# Antibody Fv variants against a DUF4031 protein

The target was a DUF4031 domain-containing protein from Gemmatimonadota.

Target sequence: MIVMDRENLLAHGWSHVVSTTDDVAELDAFRERVGAPRAALQLANPRWPHLDLKGAPRDRALASSGIIVVERTRDLIRYVRSARAARR

Starting Fv, numbered sequentially along each chain: VH: QITLKESGPTLVKPTQTLTLTCTVSGFSLTGYNVHWIRQPPGKALEWLGVITYNSLTAYNAAFMSRLTITKDNSKNQVVLTMNNMDPVDTATYYCARSEFDYDPFDYWGQGTLVTVSS VL: DIQMTQSPSSLSASVGDRVTITCKASQDILILLAWYQQKPGKAPKLLIYDASNRFTGVPDRFSGSGYGTDFTFTISSLQPEDIATYFCQQDNSNRTTFGQGTKLEIK

The two are predicted to dock like this:
Amino acid sequence: MIVMDRENLLAHGWSHVVSTTDDVAELDAFRERVGAPRAALQLANPRWPHLDLKGAPRDRALASSGIIVVERTRDLIRYVRSARAARR
Amino acid sequence: QITLKESGPTLVKPTQTLTLTCTVSGFSLTGYNVHWIRQPPGKALEWLGVITYNSLTAYNAAFMSRLTITKDNSKNQVVLTMNNMDPVDTATYYCARSEFDYDPFDYWGQGTLVTVSS
Amino acid sequence: DIQMTQSPSSLSASVGDRVTITCKASQDILILLAWYQQKPGKAPKLLIYDASNRFTGVPDRFSGSGYGTDFTFTISSLQPEDIATYFCQQDNSNRTTFGQGTKLEIK
Repeated sequence: MIVMDRENLLAHGWSHVVSTTDDVAELDAFRERVGAPRAALQLANPRWPHLDLKGAPRDRALASSGIIVVERTRDLIRYVRSARAARR
Repeated sequence: QITLKESGPTLVKPTQTLTLTCTVSGFSLTGYNVHWIRQPPGKALEWLGVITYNSLTAYNAAFMSRLTITKDNSKNQVVLTMNNMDPVDTATYYCARSEFDYDPFDYWGQGTLVTVSS
Repeated sequence: DIQMTQSPSSLSASVGDRVTITCKASQDILILLAWYQQKPGKAPKLLIYDASNRFTGVPDRFSGSGYGTDFTFTISSLQPEDIATYFCQQDNSNRTTFGQGTKLEIK
């Protein structure tokens, strides 16, 4: 499942996108679907593989069906932590 | 092992510029945010600002006119610059890490006491 | 800014006692509250995040609860190594703020 935040408090006009199963292939497929560059895929923190989206790719992501949109990055983190806990 | 360590001068005269360096180990600055927080003697902690994994900055409005945070990912260093120091700026200065967002602060440096006096 | 008010400012308790510290926010912060332990001359350590979740490696005698504006931190059975100042932090705004702290001493 793909989850994204609507508002990054530190960077207006940016959103993060995370897979609730930590599935990098799912993230990369979504990145391609919304037309984001390869650099949008962030893997340096192994606990939080994600996309950083702005502009038209971000707008397309926000308009996508079958994803969950939360208001803030902290809400995104809580959503993913809950999904991780439920899989145990 | 994740560590952060603050370094720089411990004594600064009023009006001078303070430069502190946070050197990190055990994680990449391209994957984590680093914050600066200070604690005046006997008082509450004060958040100063953050530099994110992708080099965006945000500052506490009370300090933003005299703060700059920069980093060098290849040197594992985050630098705080604070202009026009005053005796009320005497505090222990900490750098601290946050994951994907800037809260909570999961690992902190030991802190460095900076005294501002004539 | 959201003001964080802790009580008590200090307390003294015996080993084995249940210790309770409270934090009150001036505005609704949902569950966006963390608790830290700071020993003299040392950096703060994260104990509790999102009001009730223990950070990695934190003993289960430490717990937190609350929602909205009223939050509680509890040590279920005080140990000698728990001498420290404890403080809360909110992050429901773009400027995080901290409580003034509660100094805990052992009788």

All structures and binding outcomes here were predicted by computation, not measured.

## CDR-H3 and the surrounding loops

The first variant, VH D101Y, replaced an aspartate that only grazed target T73, R74 and I77. It was predicted to be on par with the starting design, which was kept. The tyrosine lay against target N8 and L10, but VH Y102 lost L10 and VL D91 lost a backbone hydrogen bond to target R74, suggesting an even trade.

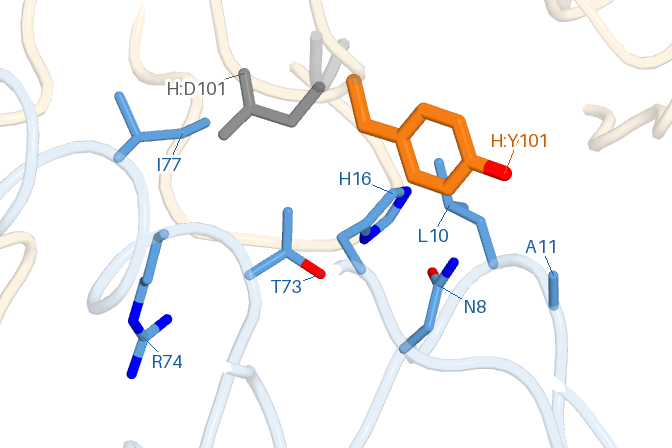
VH D101Y, with the old side chain gray, the new one orange, and target residues including N8, L10 and T73 blue. Throughout, dashed lines are the polar contacts of just the one model drawn; the text counts only contacts that most of the models share.

VH E99W/D101N came with VL D91Q/N92W. VH E99 had touched target W48 and formed a salt bridge with R47, while VL D91 had paired with target R74 and VL N92 had hydrogen-bonded to target R72. Predicted binding went sharply downward. The new residues could not be placed reliably, so the loss of salt bridges was only a possible cause.

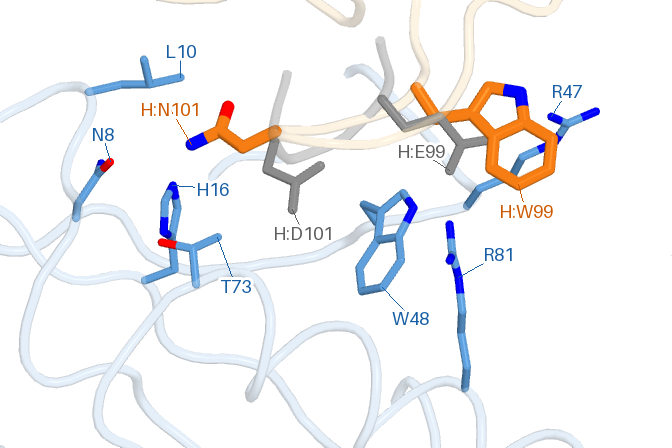
VH E99W/D101N with target L10, R47, W48 and T73.

VH Y32H altered a tyrosine that rested on target N45 and hydrogen-bonded to it. For this variant, modelled binding remained about the same. Histidine kept the packing without the hydrogen bond, which suggested that a ring was enough here.

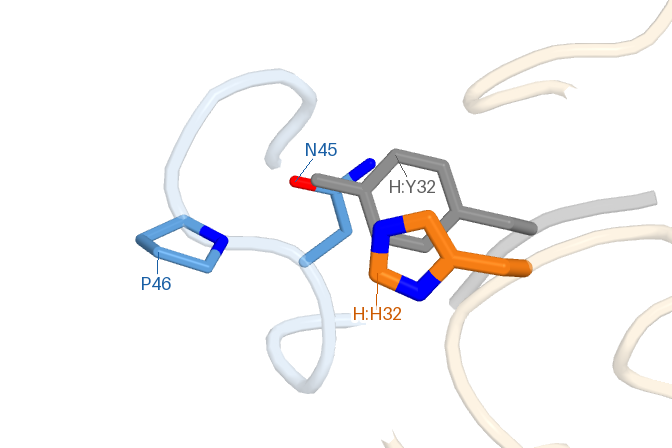
VH Y32H with target N45 and P46.

VL N92F removed an asparagine that made hydrogen bonds to target R72, including one through the backbone. Relative to the best design so far, it was expected to bind about as well. Phenylalanine made backbone hydrogen bonds to target R72 and R74, so the side chain seemed to matter little.

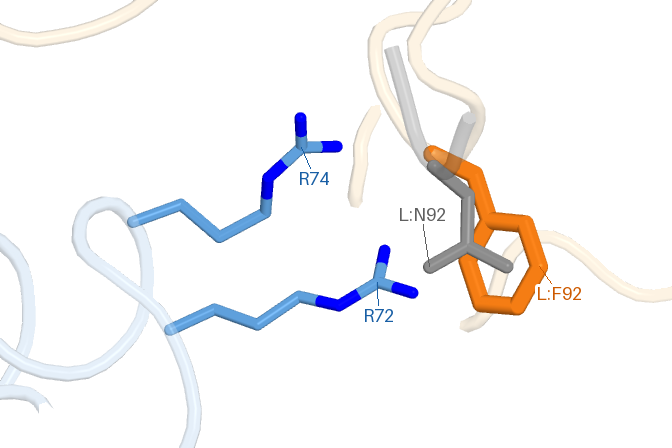
VL N92F with target R72 and R74.

VH F100H changed a ring nestled among target H16, W48, H50, T73, L76 and I77. The predicted outcome was a loss of affinity. No dependable structure emerged, but a smaller, more polar ring plausibly suited this largely hydrophobic pocket less well.

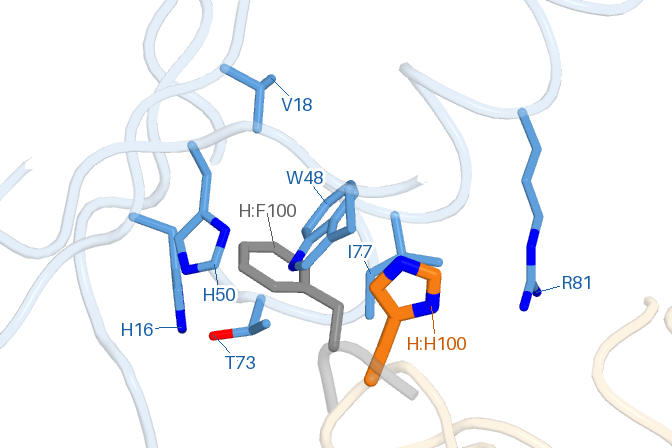
VH F100H with target H16, W48, H50 and I77.

VL I31L swapped an isoleucine lying against target R78 for its isomer. The binder was computed to be on par with the best design so far. Leucine made no lasting contact, implying that the original packing contributed little.

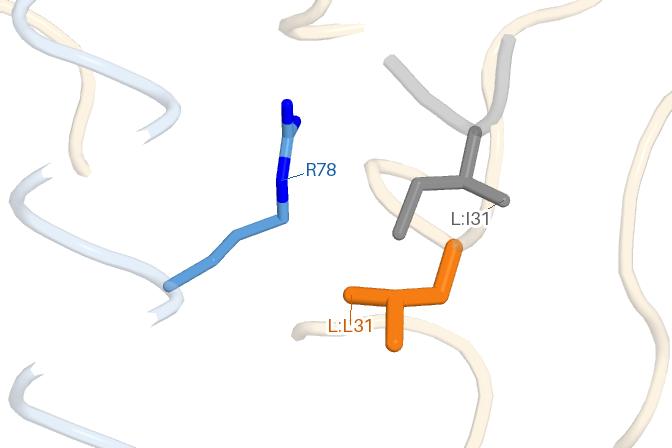
VL I31L with target R78.

VH Y53L/L56K/F100I was combined with VL L32F. VH Y53 had touched target Q42 and hydrogen-bonded to H50 and D52, and VH F100 had occupied its pocket. VH L56 had met target A11, and VL L32 target R74. Expected binding fell steeply. The arrangement was uncertain and no single change could be blamed, although removing both VH aromatic rings was a plausible cause.

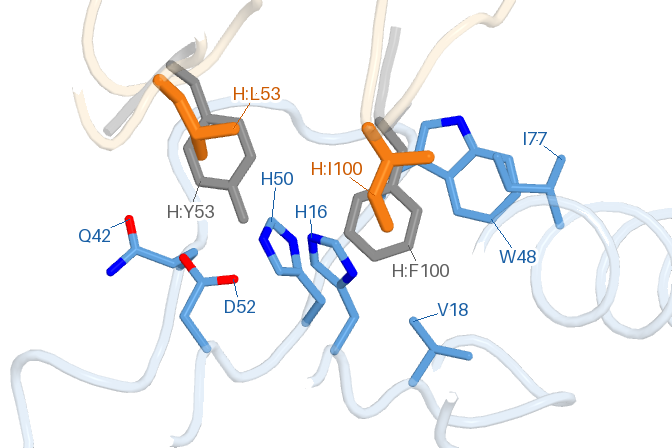
VH Y53L/F100I with target Q42, W48, H50 and D52.

The next variant joined VH G31Y/D101W/Y102W to VL L32E. VH G31 had made a backbone hydrogen bond to target N45, VH Y102 had touched target L10, and the other two had sat by target R74. Modelled binding stayed much as it was, leaving the starting design in place. VL E32 formed salt bridges with target R72, R74 and R78, and the tryptophans met target W48, I77 and L10. These gains may have been offset by lost contacts with target N45 and by the glutamate's closeness to target D75.

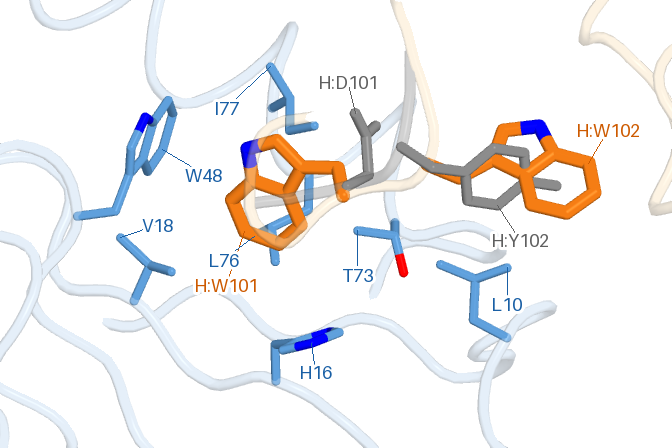
VH D101W/Y102W with target L10, W48 and I77.

## CDR-H2 and CDR-L1

VH L56F enlarged the leucine that touched target A11. Relative to the starting design, it was predicted to bind better, and it became the best design so far. Phenylalanine kept target A11 and also reached W14, apparently covering more of this nonpolar loop surface.

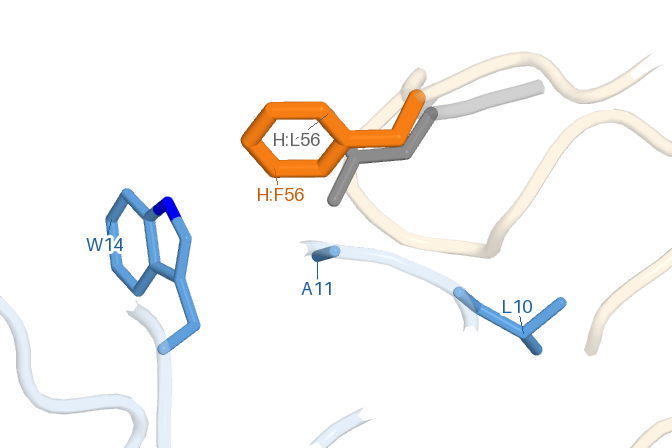
VH L56F with target L10, A11 and W14.

VL L32F, now made as a single change, replaced the leucine against target R74. A gain of affinity was predicted, and the change was carried forward. The ring lay on target R78, perhaps offering a broader face to the long arginine side chain. The earlier poor variant containing this change had therefore probably suffered from its VH changes.

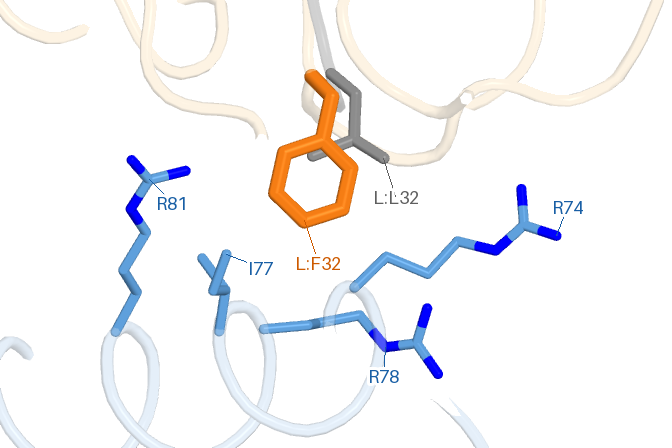
VL L32F with target R74, I77, R78 and R81, the old binder overlaid on the new pose.

VH T52H changed a threonine that by now rested on target L10. The result was expected to be a far poorer binder than the best design so far. Histidine only brushed that leucine, and its bulkier, polar ring may not have fitted where threonine had.

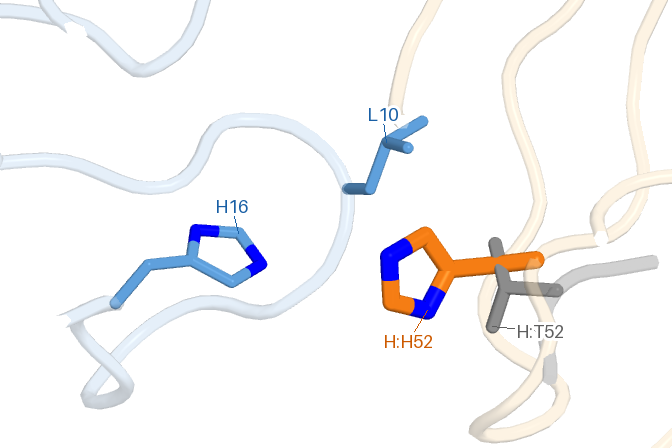
VH T52H with target L10 and H16.

## The target's helix and L10 loop

VH D103Q neutralized an aspartate that formed a salt bridge with target R81 in the best design so far. Predicted binding moved in neither direction. Glutamine had no consistent partner, while VL N92 gained a backbone hydrogen bond to target R72, so the bridge appeared dispensable or compensated.

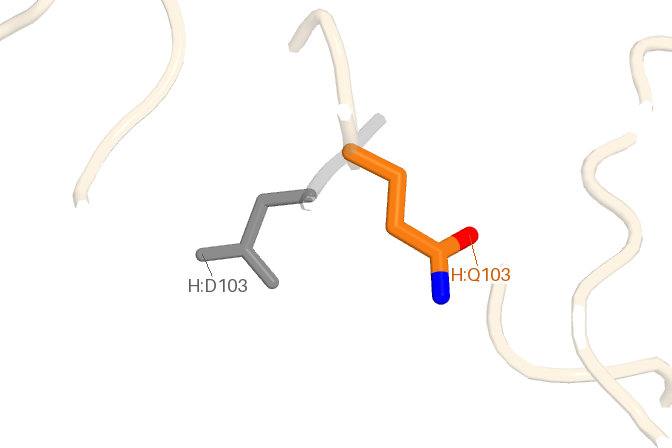
VH D103Q with the old binder overlaid on the new pose and no target residue near enough to draw.

VH D103Q returned alongside VL I31D/D91Y/N94W, at three VL positions that then had no persistent target contact. For this variant, computed binding improved greatly, and all four changes were kept. VL D31 formed salt bridges with target R78 and R81, VL W94 settled on target L10, and framework VL Y67 gained a hydrogen bond to target R78. VH Q103 only skimmed the target, and VL Y91 made no regular contact. Charge pairing with the basic helix and burial of the leucine were plausible reasons, but neither was tested alone.

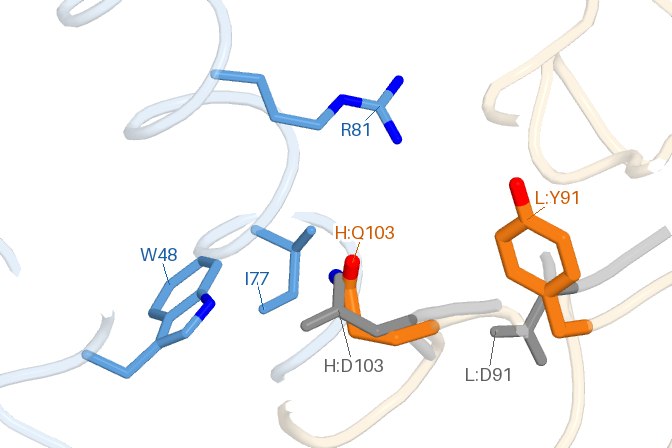
VH D103Q and VL D91Y with target W48, I77 and R81.

VL W94Y shrank the new ring on target L10. Compared with the best design so far, it was predicted to bind about equally well. Tyrosine touched target L9 and L10, and VH D101 took the place of VH F56 against the latter. Either aromatic residue seemed adequate.

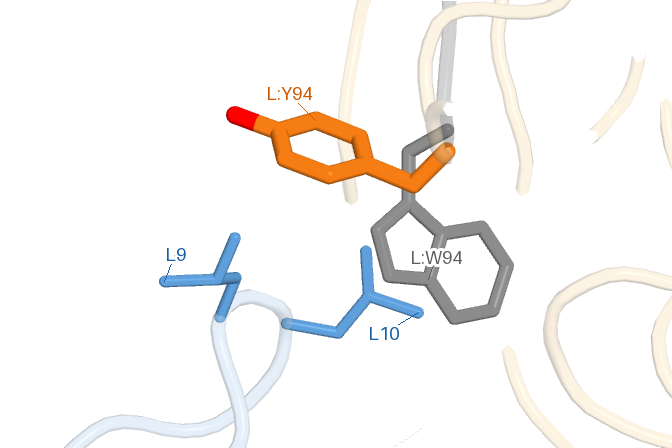
VL W94Y with target L9 and L10.

## Around target N45, D52 and R74

VH G31Y/Y32S/E99Y/D101H changed three residues hydrogen-bonded to target N45 and an aspartate loosely adjoining target H16. VH E99 had also paired with target R47. The prediction was a loss of affinity. Both new tyrosines contacted target N45 and the histidine hydrogen-bonded to target H16, but the serine fell out of contact, and VH Y53 and F100 lost their hold on that target histidine. Those losses and the missing salt bridge may have outweighed the gains.

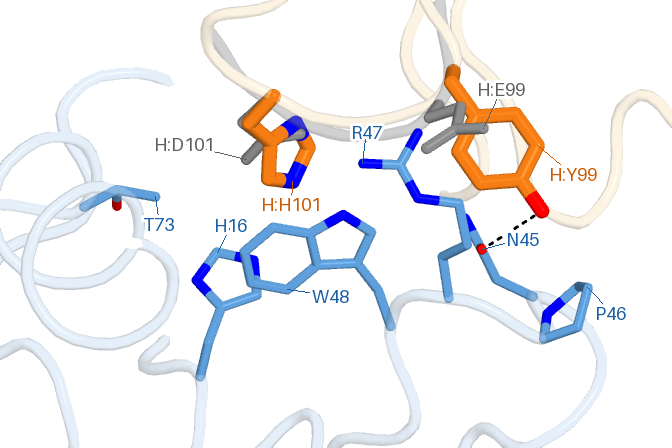
VH E99Y/D101H with target H16, N45, R47 and W48.

VL N92Y replaced an asparagine whose backbone hydrogen bond now went to target R74. This binder was modelled as level with the best design so far. Tyrosine retained the bond and added packing and further hydrogen bonding to the same arginine. The contacts did not explain why this brought no benefit.

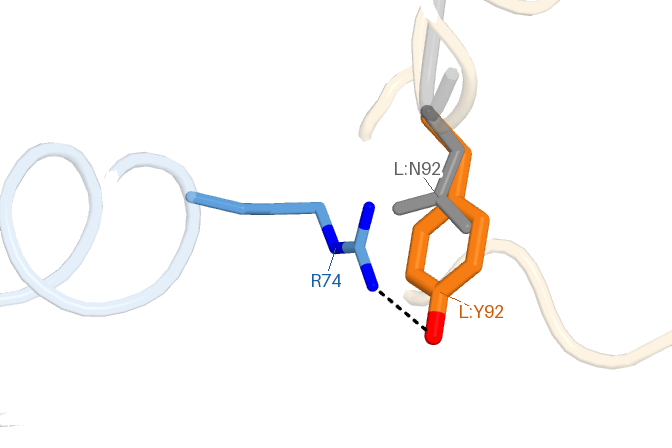
VL N92Y with target R74.

VH T57V altered a threonine at the fringe of target L10. Expected binding shifted neither up nor down. The similarly shaped valine stayed just as peripheral, which probably explained the tolerance.

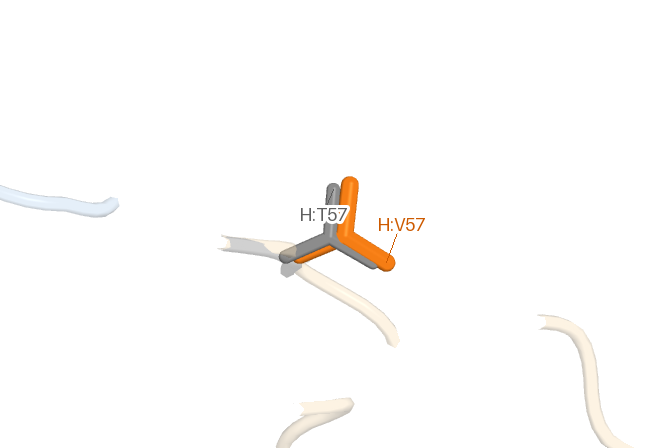
VH T57V, with no target residue near enough to draw.

VH Y32F/N54D/Y102D was paired with VL N92Q. VH Y32 had hydrogen-bonded to target N45, VH N54 had grazed target D52, VH Y102 had covered target T73 and R74, and VL N92 had bonded to that arginine. For this variant, predicted binding deteriorated. VH F32 kept only its packing, while VH D102 formed a salt bridge with target R72 and VL Q92 made a backbone hydrogen bond to it. However, VH D54 sat near the like charge of target D52, and VL D31 lost its bridge to target R81. Either could have contributed.

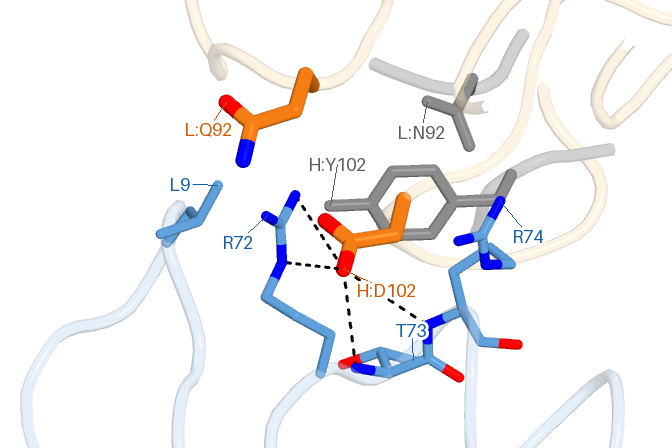
VH Y102D and VL N92Q with target R72, T73 and R74.

## The whole interface

The best design overall carried VH L56F/D103Q and VL I31D/L32F/D91Y/N94W, and was predicted to bind far better than the start.

Final sequence: VH: QITLKESGPTLVKPTQTLTLTCTVSGFSLTGYNVHWIRQPPGKALEWLGVITYNSFTAYNAAFMSRLTITKDNSKNQVVLTMNNMDPVDTATYYCARSEFDYQPFDYWGQGTLVTVSS VL: DIQMTQSPSSLSASVGDRVTITCKASQDILDFLAWYQQKPGKAPKLLIYDASNRFTGVPDRFSGSGYGTDFTFTISSLQPEDIATYFCQQYNSWRTTFGQGTKLEIK

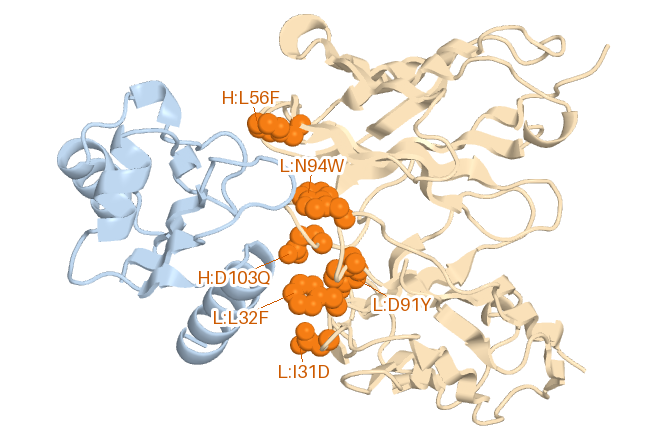
The final complex, with the target pale blue, the binder pale orange and side chains that differ from the start as orange spheres.

The predictions favored aromatic residues over the target's L10–W14 loop and a mix of aromatic and acidic residues along its arginine-rich helix. Phenylalanines at VH 56 and VL 32 had the clearest support, since each helped as a single change. Aspartate at VL 31, which joined VL D50 at target R81, and tryptophan at VL 94 were supported only as part of a group, with tyrosine serving equally at VL 94.

They also favored keeping the hydrophobic ring of VH F100 between target H16, W48, H50 and I77, and the compact VH T52. Histidine was unfavorable at both. Combined changes suggested, less directly, preserving VH Y53 for its hydrogen bonds to target H16, H50 and D52, preserving the acidic VH E99 opposite target R47, and avoiding negative charge beside target D52. VH 32, 57, 101 and 103 and VL 92 tolerated the single changes tried, but extra contacts at VH 101 or VL 92 did not by themselves raise predicted affinity.